Editing a minibinder against a bacterial 2Fe-2S ferredoxin domain

Near the end of the target's chain sits a phenylalanine, its ring offered up from a loop to the binder's side chains. The target is a bacterial 2Fe-2S ferredoxin-type domain-containing protein, and the binder is a helical minibinder of 79 residues. Every structure and binding effect described here is computed, not measured.

The target sequence: MGHIVFIEHDGQEHIVNLIAGQTLMQLAVDNDIPGIDADCGGECACGTCHVMLQQKWFSVANKAEADELQMLDMTPERSATSRLSCRVKITDAMDGMAVHLPEFQM

The starting binder: QSLADYLSREDLEEAREVFYDALREGKSPYEAMKAAAIFLIYKHKDNKRARRRIFNFFYARRGDPYRAMEMVREMARRQ

The predicted pose of the binder on its target:
Amino acid sequence: MGHIVFIEHDGQEHIVNLIAGQTLMQLAVDNDIPGIDADCGGECACGTCHVMLQQKWFSVANKAEADELQMLDMTPERSATSRLSCRVKITDAMDGMAVHLPEFQM
Amino acid sequence: QSLADYLSREDLEEAREVFYDALREGKSPYEAMKAAAIFLIYKHKDNKRARRRIFNFFYARRGDPYRAMEMVREMARRQ
């Protein structure tokens, strides 16, 4: 059984079972991860599910589309590995992935 | 609720100053509007609902920065 680790900005870790085929946001919501919610509607157009992946995992994840990049461009804590978690589809290759949460979500 | 419900007249006026200062520094209208939006988001870092409304307002209007900032001016005047 694979695992994903959500890491809050203060370093607090939340280890959850990896479920392939879900989005990273859905996994976080289903496991009550603080700072991520399903508040942005069905299309994830509100920028409230911002996460940062280590470069290794950023490279493994599905590619961000143009609209995701436009939303991230307006995100204050955007880093080079920023993604919207509602757009990241989990695969078995992501076993052990560390997902960093920003200090605050919009 | 509208953006004006979350922001004071002072907030709105400061955001406009950030916008015009950025234009004077040679930034594009889009980058100037982004600077104004980010300024407001950080000023309200302790209020999630305000941050969300600020982001949504500017993101929806990202293709027309001058119109977005004119709406900000109108909100400030009505305060």

That phenylalanine is Phe104, and with Pro76 it forms a nonpolar patch on the target that meets the end of the binder's second helix. A target helix carrying Gln70, Met71, Asp73 and Met74 meets the binder's second and third helices, while a target loop presents the acidic Asp37 and Asp39. Each trial edits the best design so far, called the reference, and is compared with it.

Trial 1 is I41T, in the second helix, where Ile41 rests against the target's Pro76 and Phe104. The variant ranks about level with the reference and is not kept. Thr41 stays on Phe104 and trades Pro76 for the target's Met106, so the contact gained may offset the one lost.

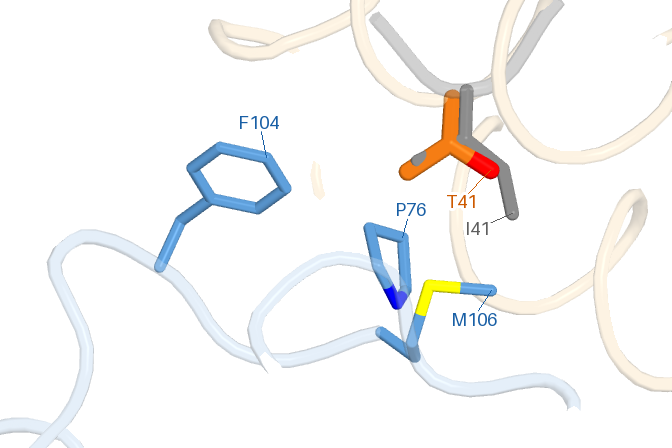
I41T beside target Pro76, Phe104 and Met106, with the old side chain in gray, the new one in orange and target residues in blue. In every panel, a dashed line is a polar contact in that particular model; the text counts only contacts that most of the models share.

Trial 2 combines Y30L+Y42H+R51M+F58I. Binder Tyr30 hydrogen-bonds to target Asp73, Tyr42 covers the Pro76 and Phe104 patch, and Phe58 grazes target Met74. Binder Arg51 lies against Phe104 and hydrogen-bonds to the backbone of target Gln105. This design scores far below the reference and cannot be placed reliably on the target. Leucine and methionine cannot make the old side-chain hydrogen bonds, which may contribute, but no single edit can be blamed.

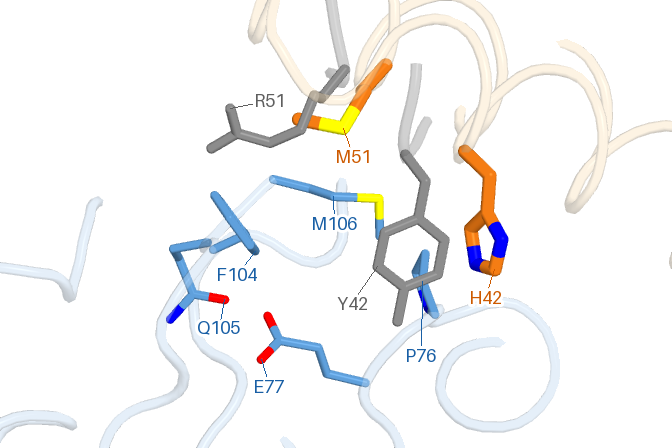
R51M and Y42H near target Pro76, Glu77, Phe104, Gln105 and Met106.

In trial 3, R51K+F58Q changes two third-helix residues: the arginine that reaches target Phe104 and Gln105, and the ring at the edge of target Met74. The result is a large predicted loss, with no dependable model of the complex. Lysine keeps the positive charge but lacks arginine's flat, hydrogen-bonding guanidinium group. That could matter, as could placing a polar glutamine at position 58.

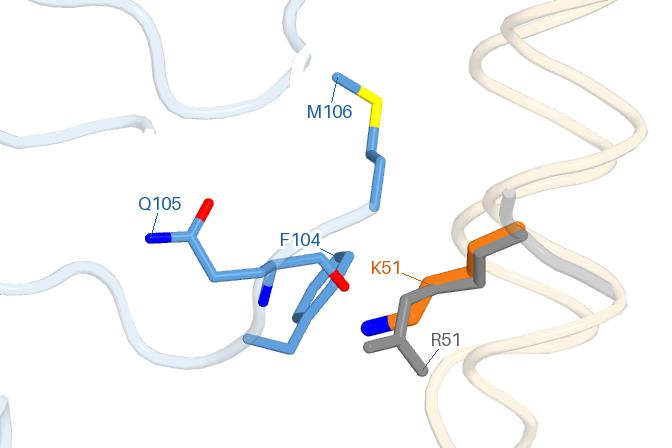
R51K overlaid on the reference pose, with target Phe104, Gln105 and Met106.

Trial 4 makes the single edit K48L, early in the third helix, where Lys48 forms a salt bridge with target Asp37. It ranks lower. Leu48 only brushes target Asp37 and Thr48, although binder Lys34 picks up a hydrogen bond to the backbone of target Asp73. The likely cost is the missing charge pair, since leucine has little to offer an acidic loop.

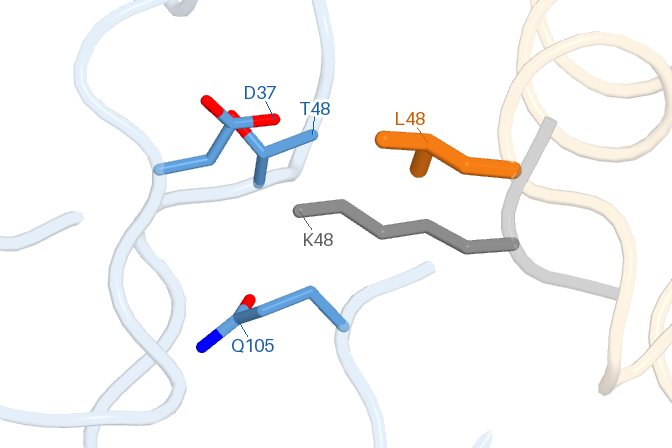
K48L beside target Asp37, Thr48 and Gln105.

Trial 5 pairs I54T+Y59F in the third helix. Ile54 has no lasting contact with the target, while Tyr59 sits against target Gln70, Met71 and Met74. The pair is predicted to boost binding and becomes the reference. Phe59 keeps the same partners, and Thr54 also stays off the target. Elsewhere, binder Lys34 gains a hydrogen bond to the Asp73 backbone, and binder Ile41 reaches target Met106. A ring without a hydroxyl may suit the methionine-rich surface better, though an indirect effect of Thr54 is also possible.

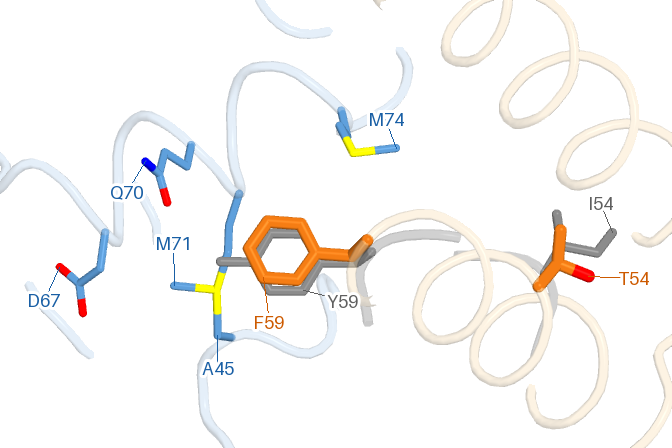
Y59F and I54T, with target residues including Gln70, Met71 and Met74.

With F58L+F59Y, trial 6 replaces Phe58, which skims target Met74, and returns the hydroxyl to the ring lying on target Gln70, Met71 and Met74. It scores below the reference. Both new residues touch what their predecessors did, so the contacts do not explain the drop. The result agrees with a preference for phenylalanine at 59, but neither this trial nor the previous one changes that position alone.

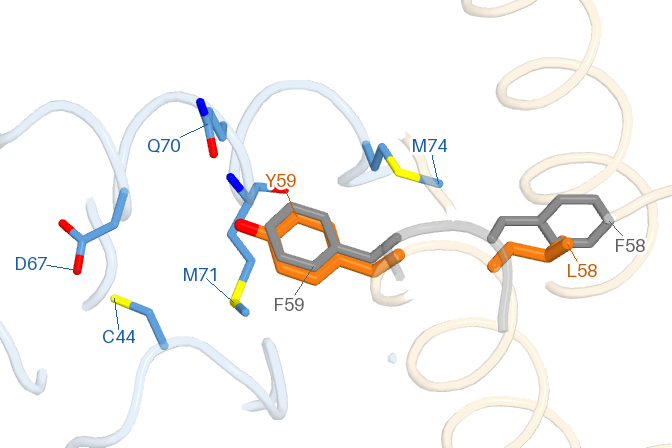
F59Y and F58L, with target residues including Gln70, Met71 and Met74.

Trial 7 is Y30E+K34G+F55N+F58D. Binder Tyr30 and Lys34 both hydrogen-bond to target Asp73 and lean on Met74, and the lysine adds a salt bridge to Asp73. Binder Phe55 nestles among target Met71, Met74 and Met106, with Phe58 at the fringe. The variant ranks far lower, and its position on the target is uncertain. Plausibly, the edits both strip nonpolar cover from the methionines and bring negative charge toward an already acidic surface.

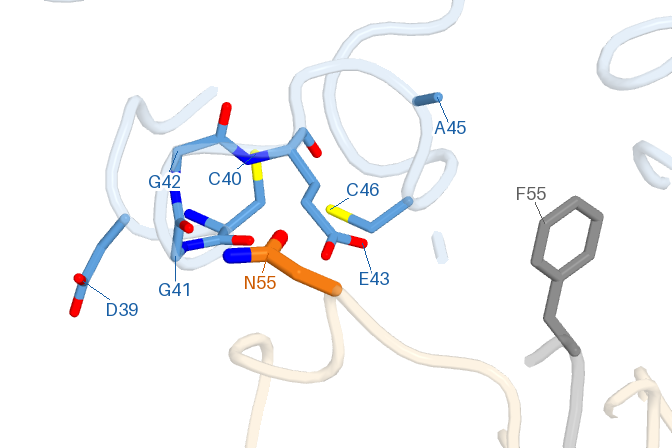
F55N overlaid on the reference pose, with target residues including Asp39, Cys40 and Cys46.

Trial 8 brings Y42H+K45D+R52N+F59N. In the reference, binder Tyr42 lies on target Pro76 and Phe104, and Lys45, in the following loop, just reaches Phe104. Binder Arg52 here rests on target Cys40 and Cys46, and Phe59 on the target helix. Predicted binding falls sharply, and no trustworthy arrangement emerges. Swapping positive charges for neutral or negative ones probably suits this acidic target poorly, and asparagine is unlikely to replace a ring against methionines.

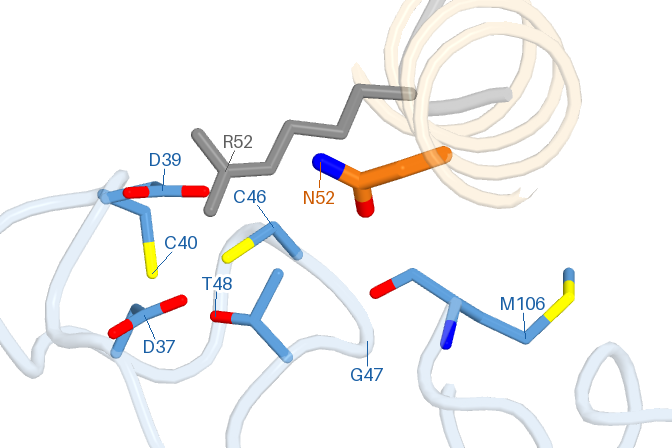
R52N, with target residues including Asp37, Asp39, Cys40 and Cys46.

In trial 9 the edits are K34G+A37W+R51V+F55V. They affect the lysine paired with target Asp73, an alanine in glancing contact with target Met74, the arginine on target Phe104 and Gln105, and the ring among the methionines. The design scores far below the reference, with no clear binding mode. Shortening these interface side chains may leave gaps, while tryptophan may crowd a spot that held only a methyl group.

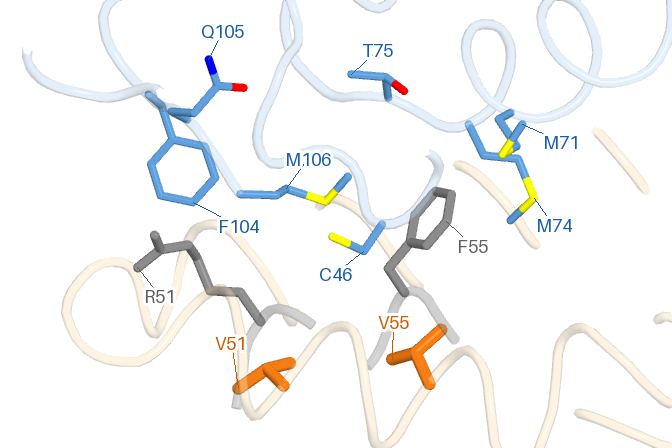
F55V and R51V overlaid on the reference pose, with target residues including Met71, Met74, Phe104 and Met106.

Trial 10 is I38L, at a second-helix residue that touches target Pro76. It ranks higher and is carried forward. Leu38 still meets Pro76, and the differences appear around it. Binder Tyr42 gains a hydrogen bond to the backbone of target Glu77, Lys34 exchanges its backbone hydrogen bond for packing against target Asp73, and Ile41 leaves target Met106. Leucine branches farther from the backbone and generally favors helices, so it may let this helix settle more comfortably over the proline.

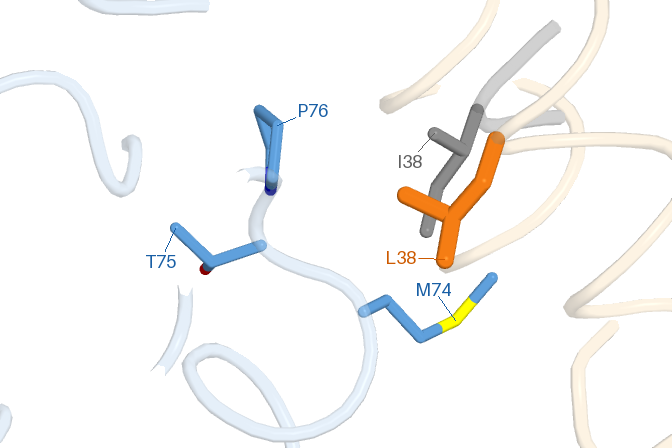
I38L beside target Met74, Thr75 and Pro76.

Trial 11 introduces E10R+R16E+A37S+R53Y. Glu10 and Arg16 in the first helix and Arg53 in the third make no persistent target contact, and Ala37 only grazes target Met74. The set brings a predicted gain and becomes the reference. Ser37 touches Met74 just as lightly, and the other new residues remain off the interface. Binder Lys34 regains its hydrogen bond to the Asp73 backbone, and binder Arg62 now lies against Met74. The edited residues' own contacts do not account for the gain, which may be indirect.

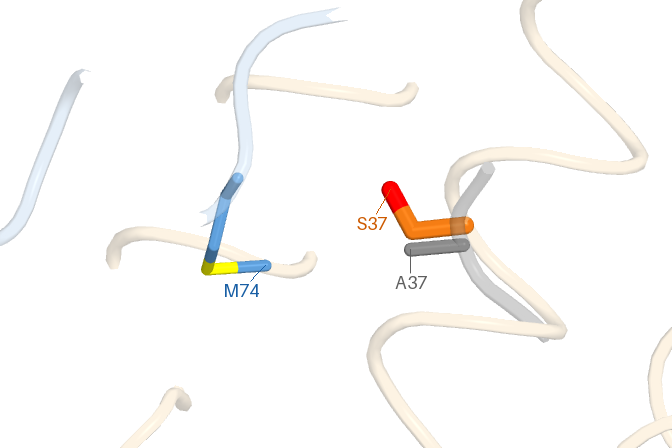
A37S beside target Met74.

Trial 12, K34N+R62Y, alters two binder residues that touch target Met74. Lys34 also holds target Asp73 by a salt bridge and a backbone hydrogen bond, while Arg62, in the loop after the third helix, hydrogen-bonds to target Gln70. The pair is predicted to diminish binding greatly, and the complex is too uncertain to read contacts from. Short, neutral asparagine cannot form the salt bridge, a plausible cause, though the tyrosine may share the blame.

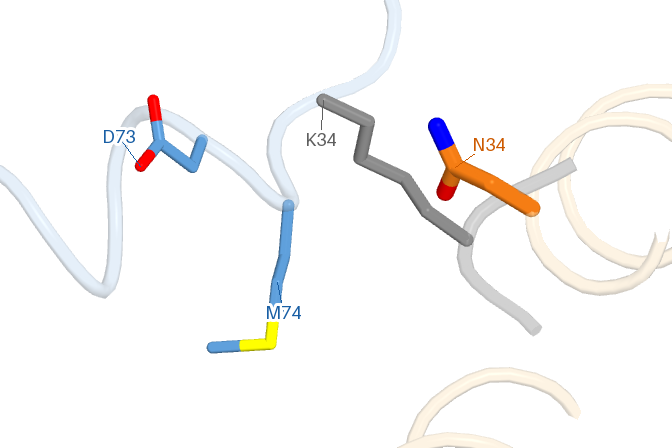
K34N beside target Asp73 and Met74.

Y42F, in trial 13, removes a single hydroxyl. Binder Tyr42 covers target Pro76 and Phe104 and hydrogen-bonds to the Glu77 backbone. The variant scores below the reference. Phe42 preserves the ring contacts, but the hydrogen bond is gone, as is a salt bridge between binder Lys45 and target Glu103. The same substitution was part of a gain at position 59, where the tyrosine made no hydrogen bond to the target. Here the hydroxyl has a partner and seems to help anchor the end of the helix.

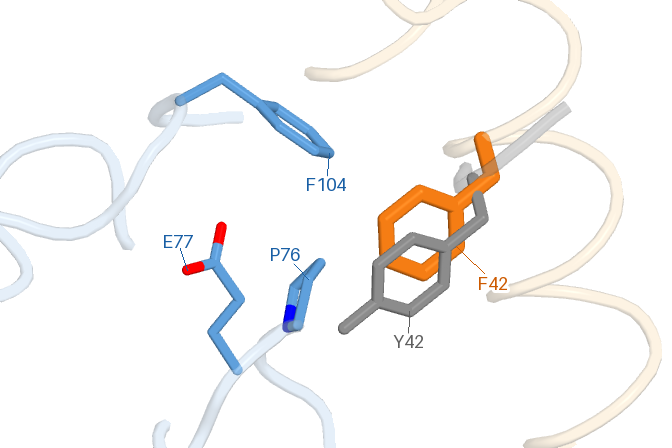
Y42F beside target Pro76, Glu77 and Phe104.

Trial 14 joins F55V+R62Y. Binder Phe55 contacts target Met71, Met74 and Met106, and Arg62 reaches target Gln70 and Met74. A large predicted loss follows, without a reliable placement of the binder. Valine is probably too small to span the methionines. Both edits have appeared in other large losses, however, and neither has been tried alone.

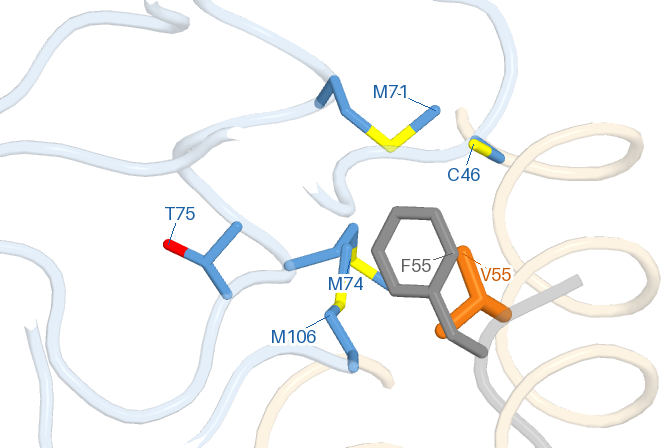
F55V, with target residues including Met71, Met74 and Met106.

Trial 15 is Y30D+K34R+I41M+K48R. Binder Tyr30 and Lys34 engage target Asp73 and Met74, Ile41 touches target Pro76 and Phe104, and Lys48 now forms salt bridges with target Asp37 and Asp39. The design ranks far lower. Asp30 has no stable contact, Arg34 touches Asp73 and Met74 without the polar bonds, Met41 keeps only Pro76, and Arg48 pairs only with Asp37. Binder Arg62 also leaves Met74, and binder Glu31 is no longer close to the like-charged Asp73. Repulsion between Asp30 and the target's Asp73 may push this part of the helix away.

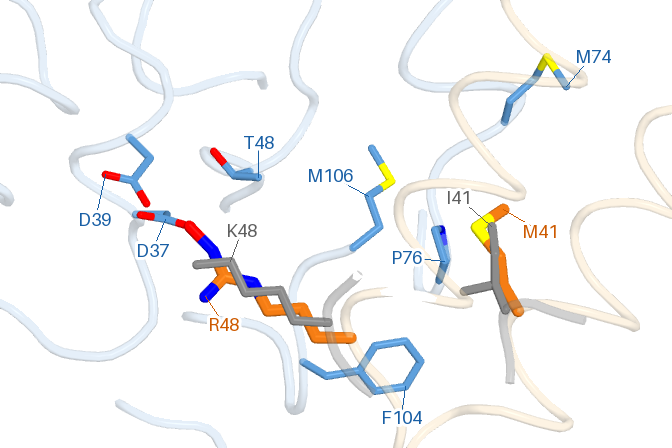
K48R and I41M, with target residues including Asp37, Asp39, Pro76 and Phe104.

In trial 16, K48Y+R52I replaces the lysine paired with target Asp37 and Asp39 and the arginine now paired with Asp39. It scores below the reference. Tyr48 lies against target Asp37 and Thr48, and Ile52 finds target Met106. The added packing apparently does not repay the lost salt bridges, in keeping with K48L.

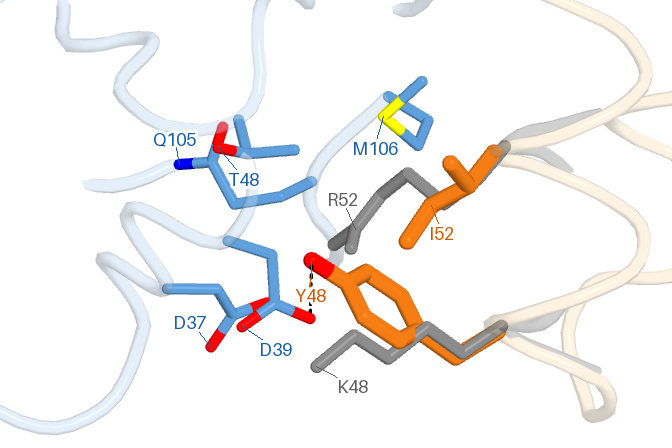
K48Y and R52I, with target residues including Asp37, Asp39, Thr48 and Met106.

The best design overall comes from trial 11. It carries E10R+R16E+A37S+I38L+R53Y+I54T+Y59F, ranks far higher than the start, and has a confidently predicted interface.

Its sequence: QSLADYLSRRDLEEAEEVFYDALREGKSPYEAMKAASLFLIYKHKDNKRARRYTFNFFFARRGDPYRAMEMVREMARRQ

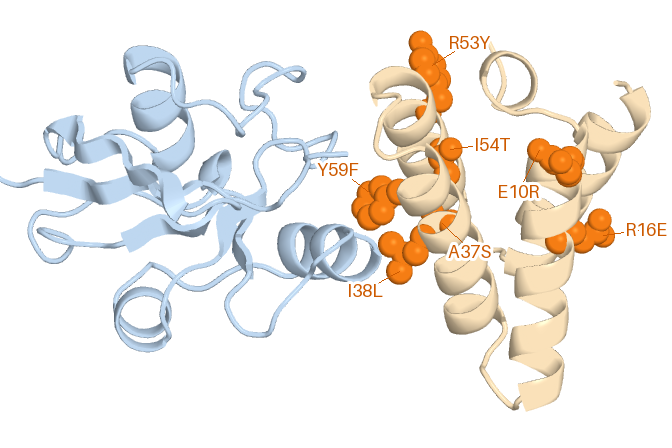
The final complex, with the target in pale blue, the binder in pale orange and side chains that differ from the start as orange spheres.

The predictions favor a binder with a nonpolar center and a positively charged rim. Phenylalanines at binder positions 55 and 59 cover the target's methionines, while Leu38, Ile41 and Tyr42 cover its Pro76 and Phe104 patch. Single edits give the clearest guidance: leucine over isoleucine at 38, tyrosine over phenylalanine at 42, lysine over leucine at 48, and room for threonine at 41.

Around that center, the favored design pairs binder Lys34 with target Asp73, Lys45 with target Glu103, and Lys48 and Arg52 with the target's Asp37 and Asp39 loop. Binder Tyr30, Arg51 and Arg62 hydrogen-bond to target Asp73, Gln105 and Gln70, respectively. On evidence mostly from combined edits, the predictions argue against shrinking the central rings, adding acidic residues to the binding face, or giving up the rim's salt bridges and hydrogen bonds.